# Side-chain chemistry at an antibody interface with a gamma-butyrobetaine hydroxylase-like domain

How does an antibody cover a surface where oily side chains, charges and loop backbone lie side by side? Burying nonpolar groups releases water, but each polar group buried with them needs a new partner. This is the problem posed by a gamma-butyrobetaine hydroxylase-like N-terminal domain-containing protein from Pseudomonadota. However plausible they look, the structures and binding effects described here are computed, not measured.

Target sequence: MSLTTPLPARLTVHRQTRVLEIVFEDGASFRIPFELMRVYSPSAEVRGHGPGQETLQTGKREVLIDALEPVGNYAVQPTFSDGHDTGIFTWEYLYFLGAEQDRLWSEYLSRLAKAGANRETPVPQQGAGGTGGCGHGARHDH

Starting antibody Fv: VH: EVQLVQSGAEVKKPGESLRISCKGSGYNFEGYLISWVRQMPGKGLEWMGRIFAYISSTNYSPSFQGHVTLSADKSISTAYLQWSSLKASDTAIYYCARVAMYYLLAFDSWGQGTLVTVSS VL: DIQMTQSPSSLSASVGDRVTITCRASQSVKKFLNWYQQKPGKAPKLLIYAASKLLSGVPSRFSGRLSGTDFTLTISSLQPEDFATYYCQQVYDVLSTFGQGTKVEIK

The two are predicted to dock like this:
Amino acid sequence: MSLTTPLPARLTVHRQTRVLEIVFEDGASFRIPFELMRVYSPSAEVRGHGPGQETLQTGKREVLIDALEPVGNYAVQPTFSDGHDTGIFTWEYLYFLGAEQDRLWSEYLSRLAKAGANRETPVPQQGAGGTGGCGHGARHDH
Amino acid sequence: EVQLVQSGAEVKKPGESLRISCKGSGYNFEGYLISWVRQMPGKGLEWMGRIFAYISSTNYSPSFQGHVTLSADKSISTAYLQWSSLKASDTAIYYCARVAMYYLLAFDSWGQGTLVTVSS
Amino acid sequence: DIQMTQSPSSLSASVGDRVTITCRASQSVKKFLNWYQQKPGKAPKLLIYAASKLLSGVPSRFSGRLSGTDFTLTISSLQPEDFATYYCQQVYDVLSTFGQGTKVEIK
């Protein structure tokens, strides 16, 4: 079992299909949806300050990544098209998201259903002046 | 609440092996990096390395590369710091700490520390 | 390897004093600089992350500032519970490093 941190050999932003492709030097390869990254962003706005303080992210189906800024040699800080730029994604976290994406996606869809929300309709953020528009969404995921 | 609970103090002789532990609770342990920090008596903090338990991947400070081994058992939310052959200069307090991406990689939760004493 | 040079190594101050501790990085770490407080026999405690952002629950008398590679921690009016050792830490590089610490003692 390798004990070295997996390093990316290649990292590609695919805007047309809205995925981040990451290929690690150990041969692992993932296509991680921008939406998955956005709704699981490791930032205070999404994760809160502890367990049970997570904020359900809605209306993120169309989100893009406008920029990726490196953090040293071990992480990236994306800027999403909705203005979110406060998540620092380590290579390890990207590996985790890639490897666990089906499970994480199912958990996210379950949370949406429980809240009566969906991927199309943004819910106004508390205290923010730049809320998304009113959602009119046809459901897409049932 | 997030907690990191470390194993108890150790008294050892040079050349002996040792493994100390750090058990996390109150969060998704395998989704976070754990760093280890040494503090020698009367000295400052020294970063030793970090581990990501999901795949057991590690990074070591050059000062500790080859001297210590970091490992983890994600099924019991536990990280380990291990020596195969202790030296008297390993006498120190050893902390584990969680790396919080949402605090821009700051160490937001620390274990209570494990005192390791290595003497003849 | 990014070196963090912290100064002073120690200082003596009275309750109510303004205290400033500096930390210089050997190269740019952008805002990826943290400040910790450590009291004798206790684990370090995070005070400030991202150079200037106070953790919830940290008193407002603590502040952080950056200018290029120079970072400062300021305690505007020292309280009895602030006598401790303070450490800066960079997390911009995967090989994280701490400053050597500043012990703040009662005069």

Numbering runs sequentially along each chain. Antibody residues are marked VH or VL, and all others belong to the target. Each variant is built on the running best and compared with it.

## The patch around target Y74 and I88

VL V91F is computed to be unfavorable. This CDR-L3 position hydrogen bonds to Y74 through its backbone, and phenylalanine keeps that bond without adding a contact. Meanwhile VH R50 loses Y74, VH L33 loses E92, and VH T58 loses its backbone bond to T5. The ring may displace neighboring loops, and the starting design remains the running best.

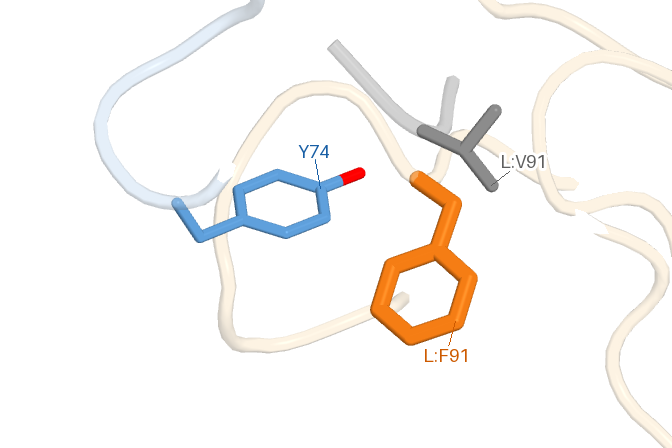
VL V91F beside target Y74, with the old side chain gray, the new one orange and target residues blue. The close-ups each come from a single predicted structure, whose polar contacts are dashed; the text follows the consensus of the predictions, so the two can differ.

VH L105F also gives a poorer predicted binder. In CDR-H3, leucine rests against Y74 and I88; phenylalanine keeps both and reaches T90. However, the salt bridge from VL K30 to E69 disappears, as do the contacts of VH R50 with Y74 and VH L33 with E92. The extra bulk seems to cost more nearby than it gains locally.

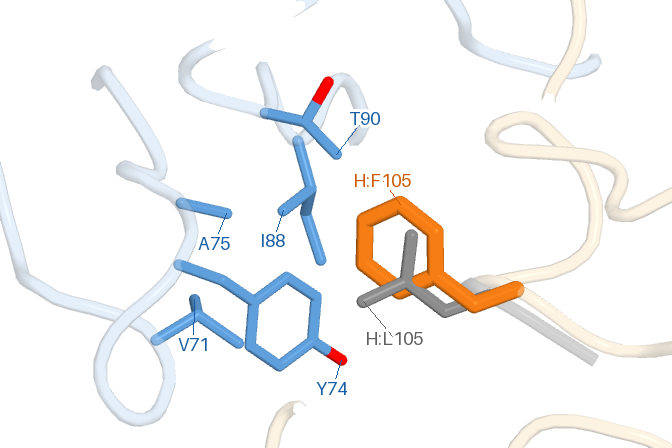
VH L105F with target V71, Y74, I88 and T90.

With VL Y92D, the computed effect is unfavorable. The CDR-L3 tyrosine covers V71 and G72 and forms a backbone hydrogen bond with G72. Aspartate only grazes this loop, and that bond is lost, as is the one from VH Y102 to P42. A short, charged side chain is probably a poor cover for this nonpolar spot, and a new salt bridge from VH E30 to R103 does not compensate.

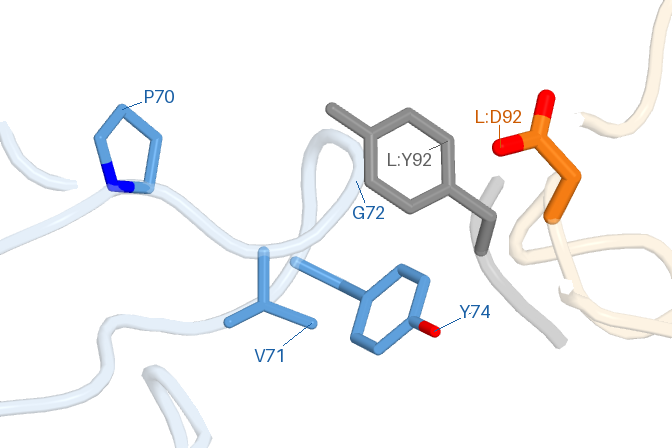
VL Y92D near target V71, G72 and Y74.

VH L105K makes a far poorer predicted binder. No reliable bound arrangement emerges, so there are no new contacts to interpret. Leucine lay against Y74 and I88, and a likely explanation is the cost of stripping water from lysine's charge in such nonpolar surroundings.

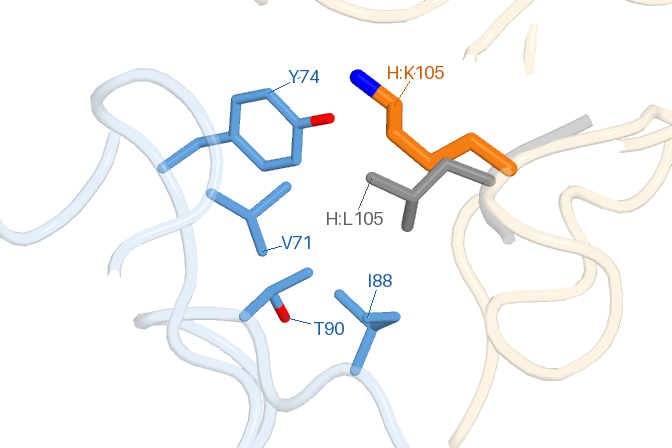
VH L105K with target V71, Y74, I88 and T90.

The modest enlargement VL V91L is computed to be unfavorable. The backbone bond to Y74 survives, but VH R50 loses Y74, VH L105 loses I88, and VH Y102 loses its backbone bond to P42. Both larger replacements at VL 91 disturb VH contacts, suggesting little spare room where the antibody chains meet. The starting design is still the running best.

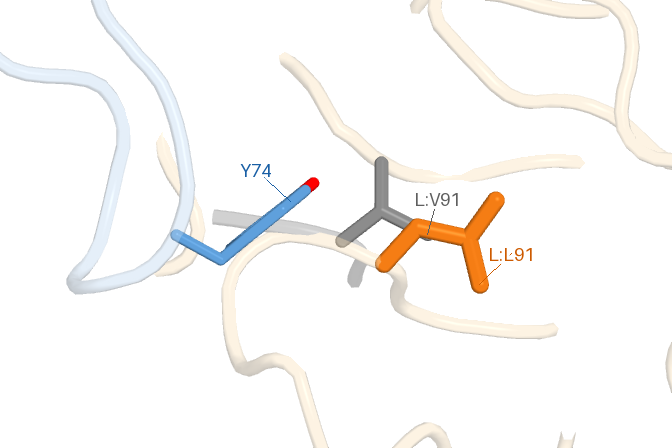
VL V91L beside target Y74.

## CDR-H2, the helix and the target's N-terminus

VH Y54W yields a poorer predicted binder. Tyrosine lies along the helix at F96, A99 and E100, and hydrogen bonds to E100. Tryptophan still touches F96 and E100 but gives up A99 and the hydrogen bond, while VH I55 loses Y95. Tyrosine apparently offers the better pairing of ring and polar tip.

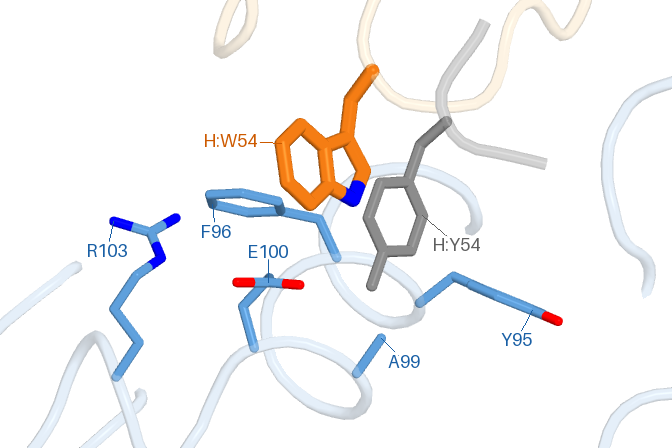
VH Y54W against target F96, A99 and E100.

The mutation VH S57P is unfavorable in the computation. Serine touches T5, whereas proline meets P6 instead. VH E30 gains contacts with F96 and R103, but the distant backbone bond between VL Y92 and G72 is lost. Proline's ring may fit this part of the loop awkwardly, although the contacts give no clear cause. Neither CDR-H2 mutation is kept.

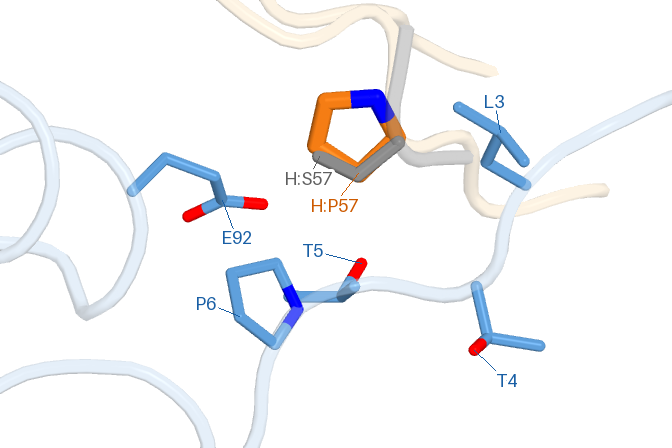
VH S57P near target T4, T5 and P6.

## CDR-H3 and CDR-H1 around target R47 and P51

VH Y102E produces a better predicted binder. The CDR-H3 tyrosine makes a backbone hydrogen bond with P42 and lies against S43 and R47. Glutamate preserves all of this and adds a salt bridge to R47. The gain plausibly comes from supplying an opposite charge where the side chain already meets arginine. This variant becomes the running best.

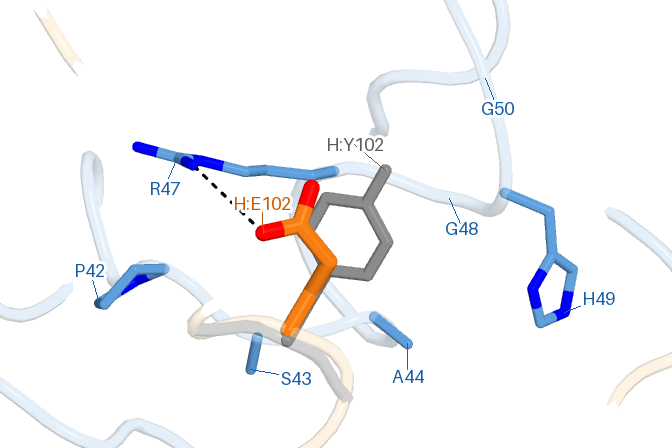
VH Y102E with target P42, S43, A44 and R47.

Next door, VH M101V is computed to be highly unfavorable. Methionine reaches P42, T90 and Y93, but with valine the complex cannot be modelled with confidence. A short side chain that branches close to the backbone may fail to span this space, or may alter the shape of CDR-H3. Methionine stays.

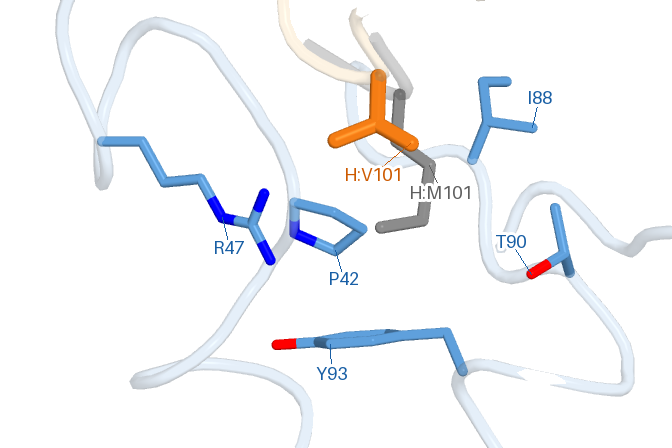
VH M101V among target P42, R47, T90 and Y93.

VH G31I is computed to be favorable. Glycine in CDR-H1 has no side chain and only brushes Y93, while isoleucine settles against F96. Covering that aromatic surface probably outweighs the contacts lost between VH M101 and T90 and between VH Y103 and H49. The running best now carries VH G31I and VH Y102E.

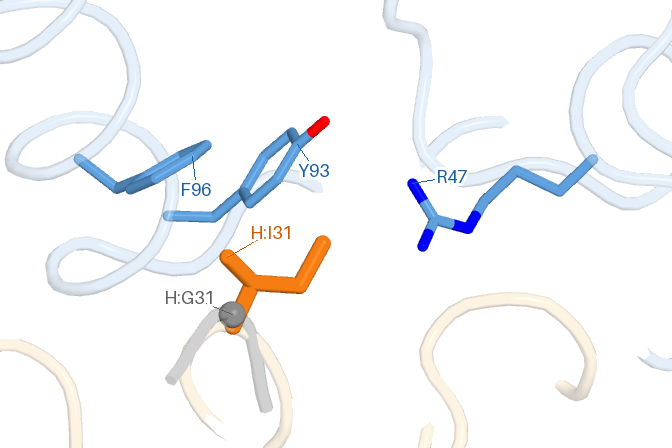
VH G31I near target Y93 and F96.

VH G26R leaves predicted binding essentially unchanged. Glycine and arginine alike make only glancing contact with P51. The new charge finds no partner on the target at this edge of CDR-H1, and the mutation is not carried forward.

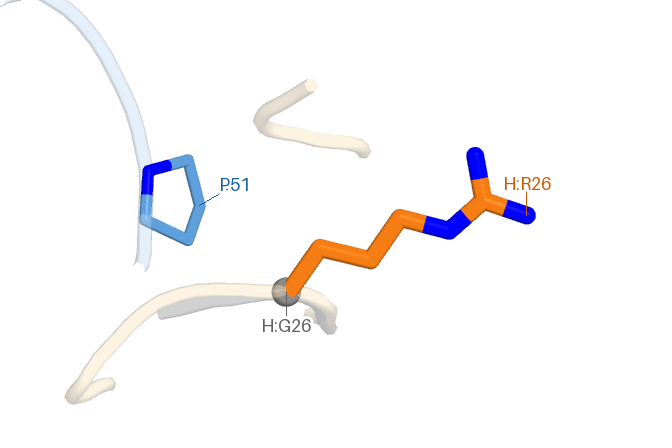
VH G26R near target P51.

## The N-terminal edge and the neighborhood of target R47

The computed effect of VH S57G is about neutral. In the running best, serine only skims L3 through P6 and E92, and glycine stays just as loosely near L3 through T5. VH E102 loses a contact with A44 at no evident cost. The serine side chain appears to contribute little, though it is retained.

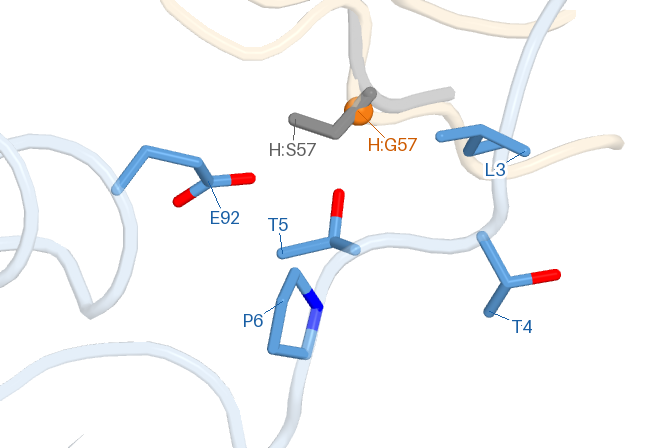
VH S57G beside target L3, T4, T5 and P6.

A poorer predicted binder results from VH Y32W. This CDR-H1 tyrosine both leans on R47 and hydrogen bonds to it. Tryptophan keeps the contact but loses the hydrogen bond, and the salt bridge from VH E102 to R47 goes too. The tyrosine hydroxyl may hold the arginine where glutamate can reach it, so VH Y32 stays.

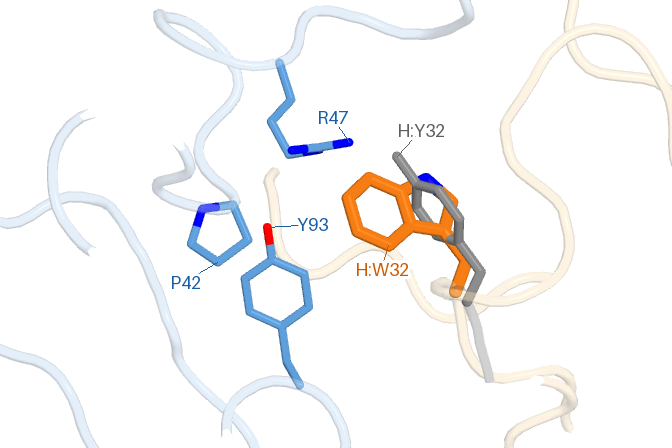
VH Y32W with target P42, R47 and Y93.

VH M101Q gives a better predicted binder. Glutamine keeps methionine's contacts with P42 and Y93, and adds hydrogen bonds to R47 and the backbone of I88. VH Y32 fits less closely against R47, and VH L33 loses E92. Unlike valine, glutamine roughly matches methionine's reach, and its amide seems to satisfy polar groups that methionine left unpaired. The mutation joins the running best.

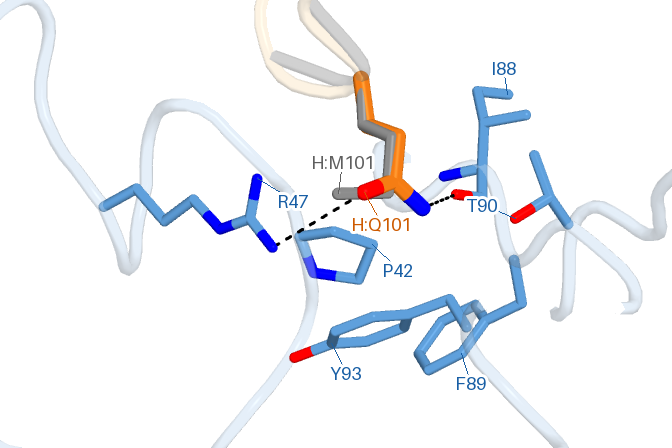
VH M101Q among target P42, R47, I88 and Y93.

VH S57L is computed to be unfavorable. Leucine presses against T5, P6 and E92, which serine only skims, but VH I55 loses P6. It may crowd out that neighbor and put nonpolar bulk beside a carboxylate. Taken with the proline and glycine variants, this suggests that the position is best kept small, and serine remains.

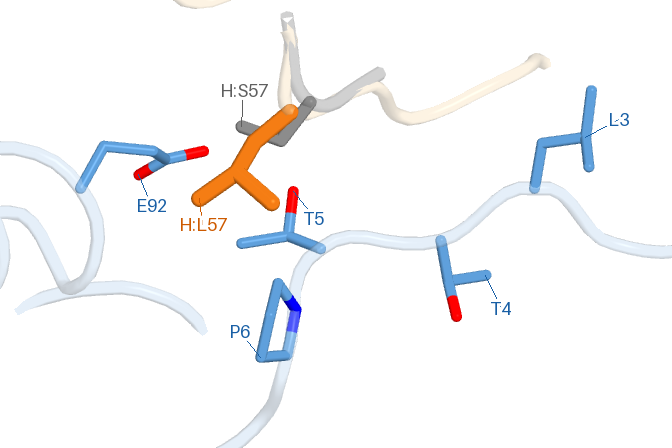
VH S57L with target T5, P6 and E92.

## CDR-H3 and CDR-L3 beside target Y74

VH L105Y is a poorer predicted binder than the running best. Tyrosine keeps leucine's contacts with Y74 and I88, reaches T90 and hydrogen bonds to the I88 backbone, while VL D93 and VL V94 gain bonds to N73. Yet VH Q101 loses both its own bond to I88 and its contact with Y93, and VH R50 loses Y74. Tyrosine seems to compete with glutamine for a partner and, like phenylalanine, to crowd the site. Leucine is retained.

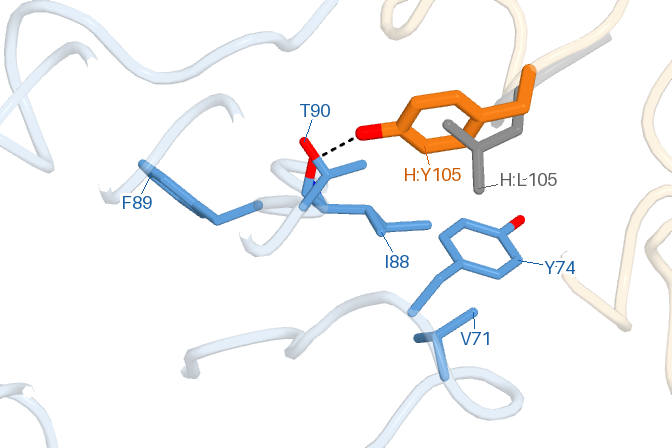
VH L105Y with target Y74, I88 and T90.

VL D93F makes little difference to predicted binding. Aspartate lies loosely near N73 and Y74, and phenylalanine makes contact with G72. Touching a glycine at the rim probably buries too little surface to matter, and the mutation is not adopted.

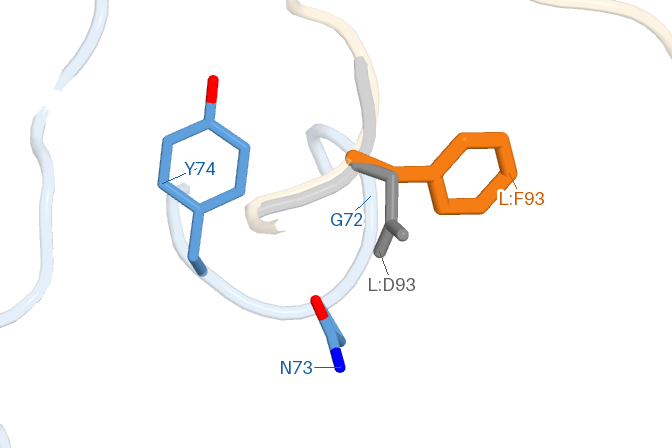
VL D93F near target G72, N73 and Y74.

## What the target asks of a binder

The best design overall carries VH G31I, VH M101Q and VH Y102E. It is a far better predicted binder than the starting design, and its interface is modelled with confidence.

Final antibody Fv: VH: EVQLVQSGAEVKKPGESLRISCKGSGYNFEIYLISWVRQMPGKGLEWMGRIFAYISSTNYSPSFQGHVTLSADKSISTAYLQWSSLKASDTAIYYCARVAQEYLLAFDSWGQGTLVTVSS VL: DIQMTQSPSSLSASVGDRVTITCRASQSVKKFLNWYQQKPGKAPKLLIYAASKLLSGVPSRFSGRLSGTDFTLTISSLQPEDFATYYCQQVYDVLSTFGQGTKVEIK

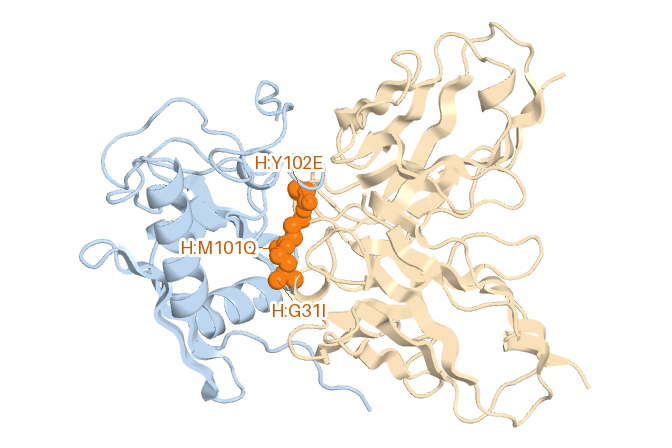
The whole final complex, with the target pale blue, the antibody pale orange and the side chains that differ from the start as orange spheres.

Around target R47, the predictions favor complementary polar groups: a carboxylate at VH 102, a long amide at VH 101 that also reaches the I88 backbone, and tyrosine at VH 32. Along the helix, they favor a hydrophobic side chain at VH 31 against Y93 and F96, and tyrosine at VH 54 to bond with E100.

The patch formed by V71, Y74 and I88 appears to want closely fitted nonpolar cover, with leucine at VH 105 and tyrosine at VL 92, and a compact valine at VL 91. The salt bridges from VH R50 to E92 and from VL K30 to E69 also remain in the final model, though neither position was varied. The mutations tried at VH 26 and VL 93 matter little.

The predictions disfavor charge at VH 105 or VL 92, extra bulk at VL 91, VH 105 or VH 57, valine at VH 101, and tryptophan in place of the hydrogen-bonding tyrosines at VH 32 and VH 54. They favor side chains that meet an unpaired charge, polar group or nonpolar surface while leaving the main neighboring interactions in place.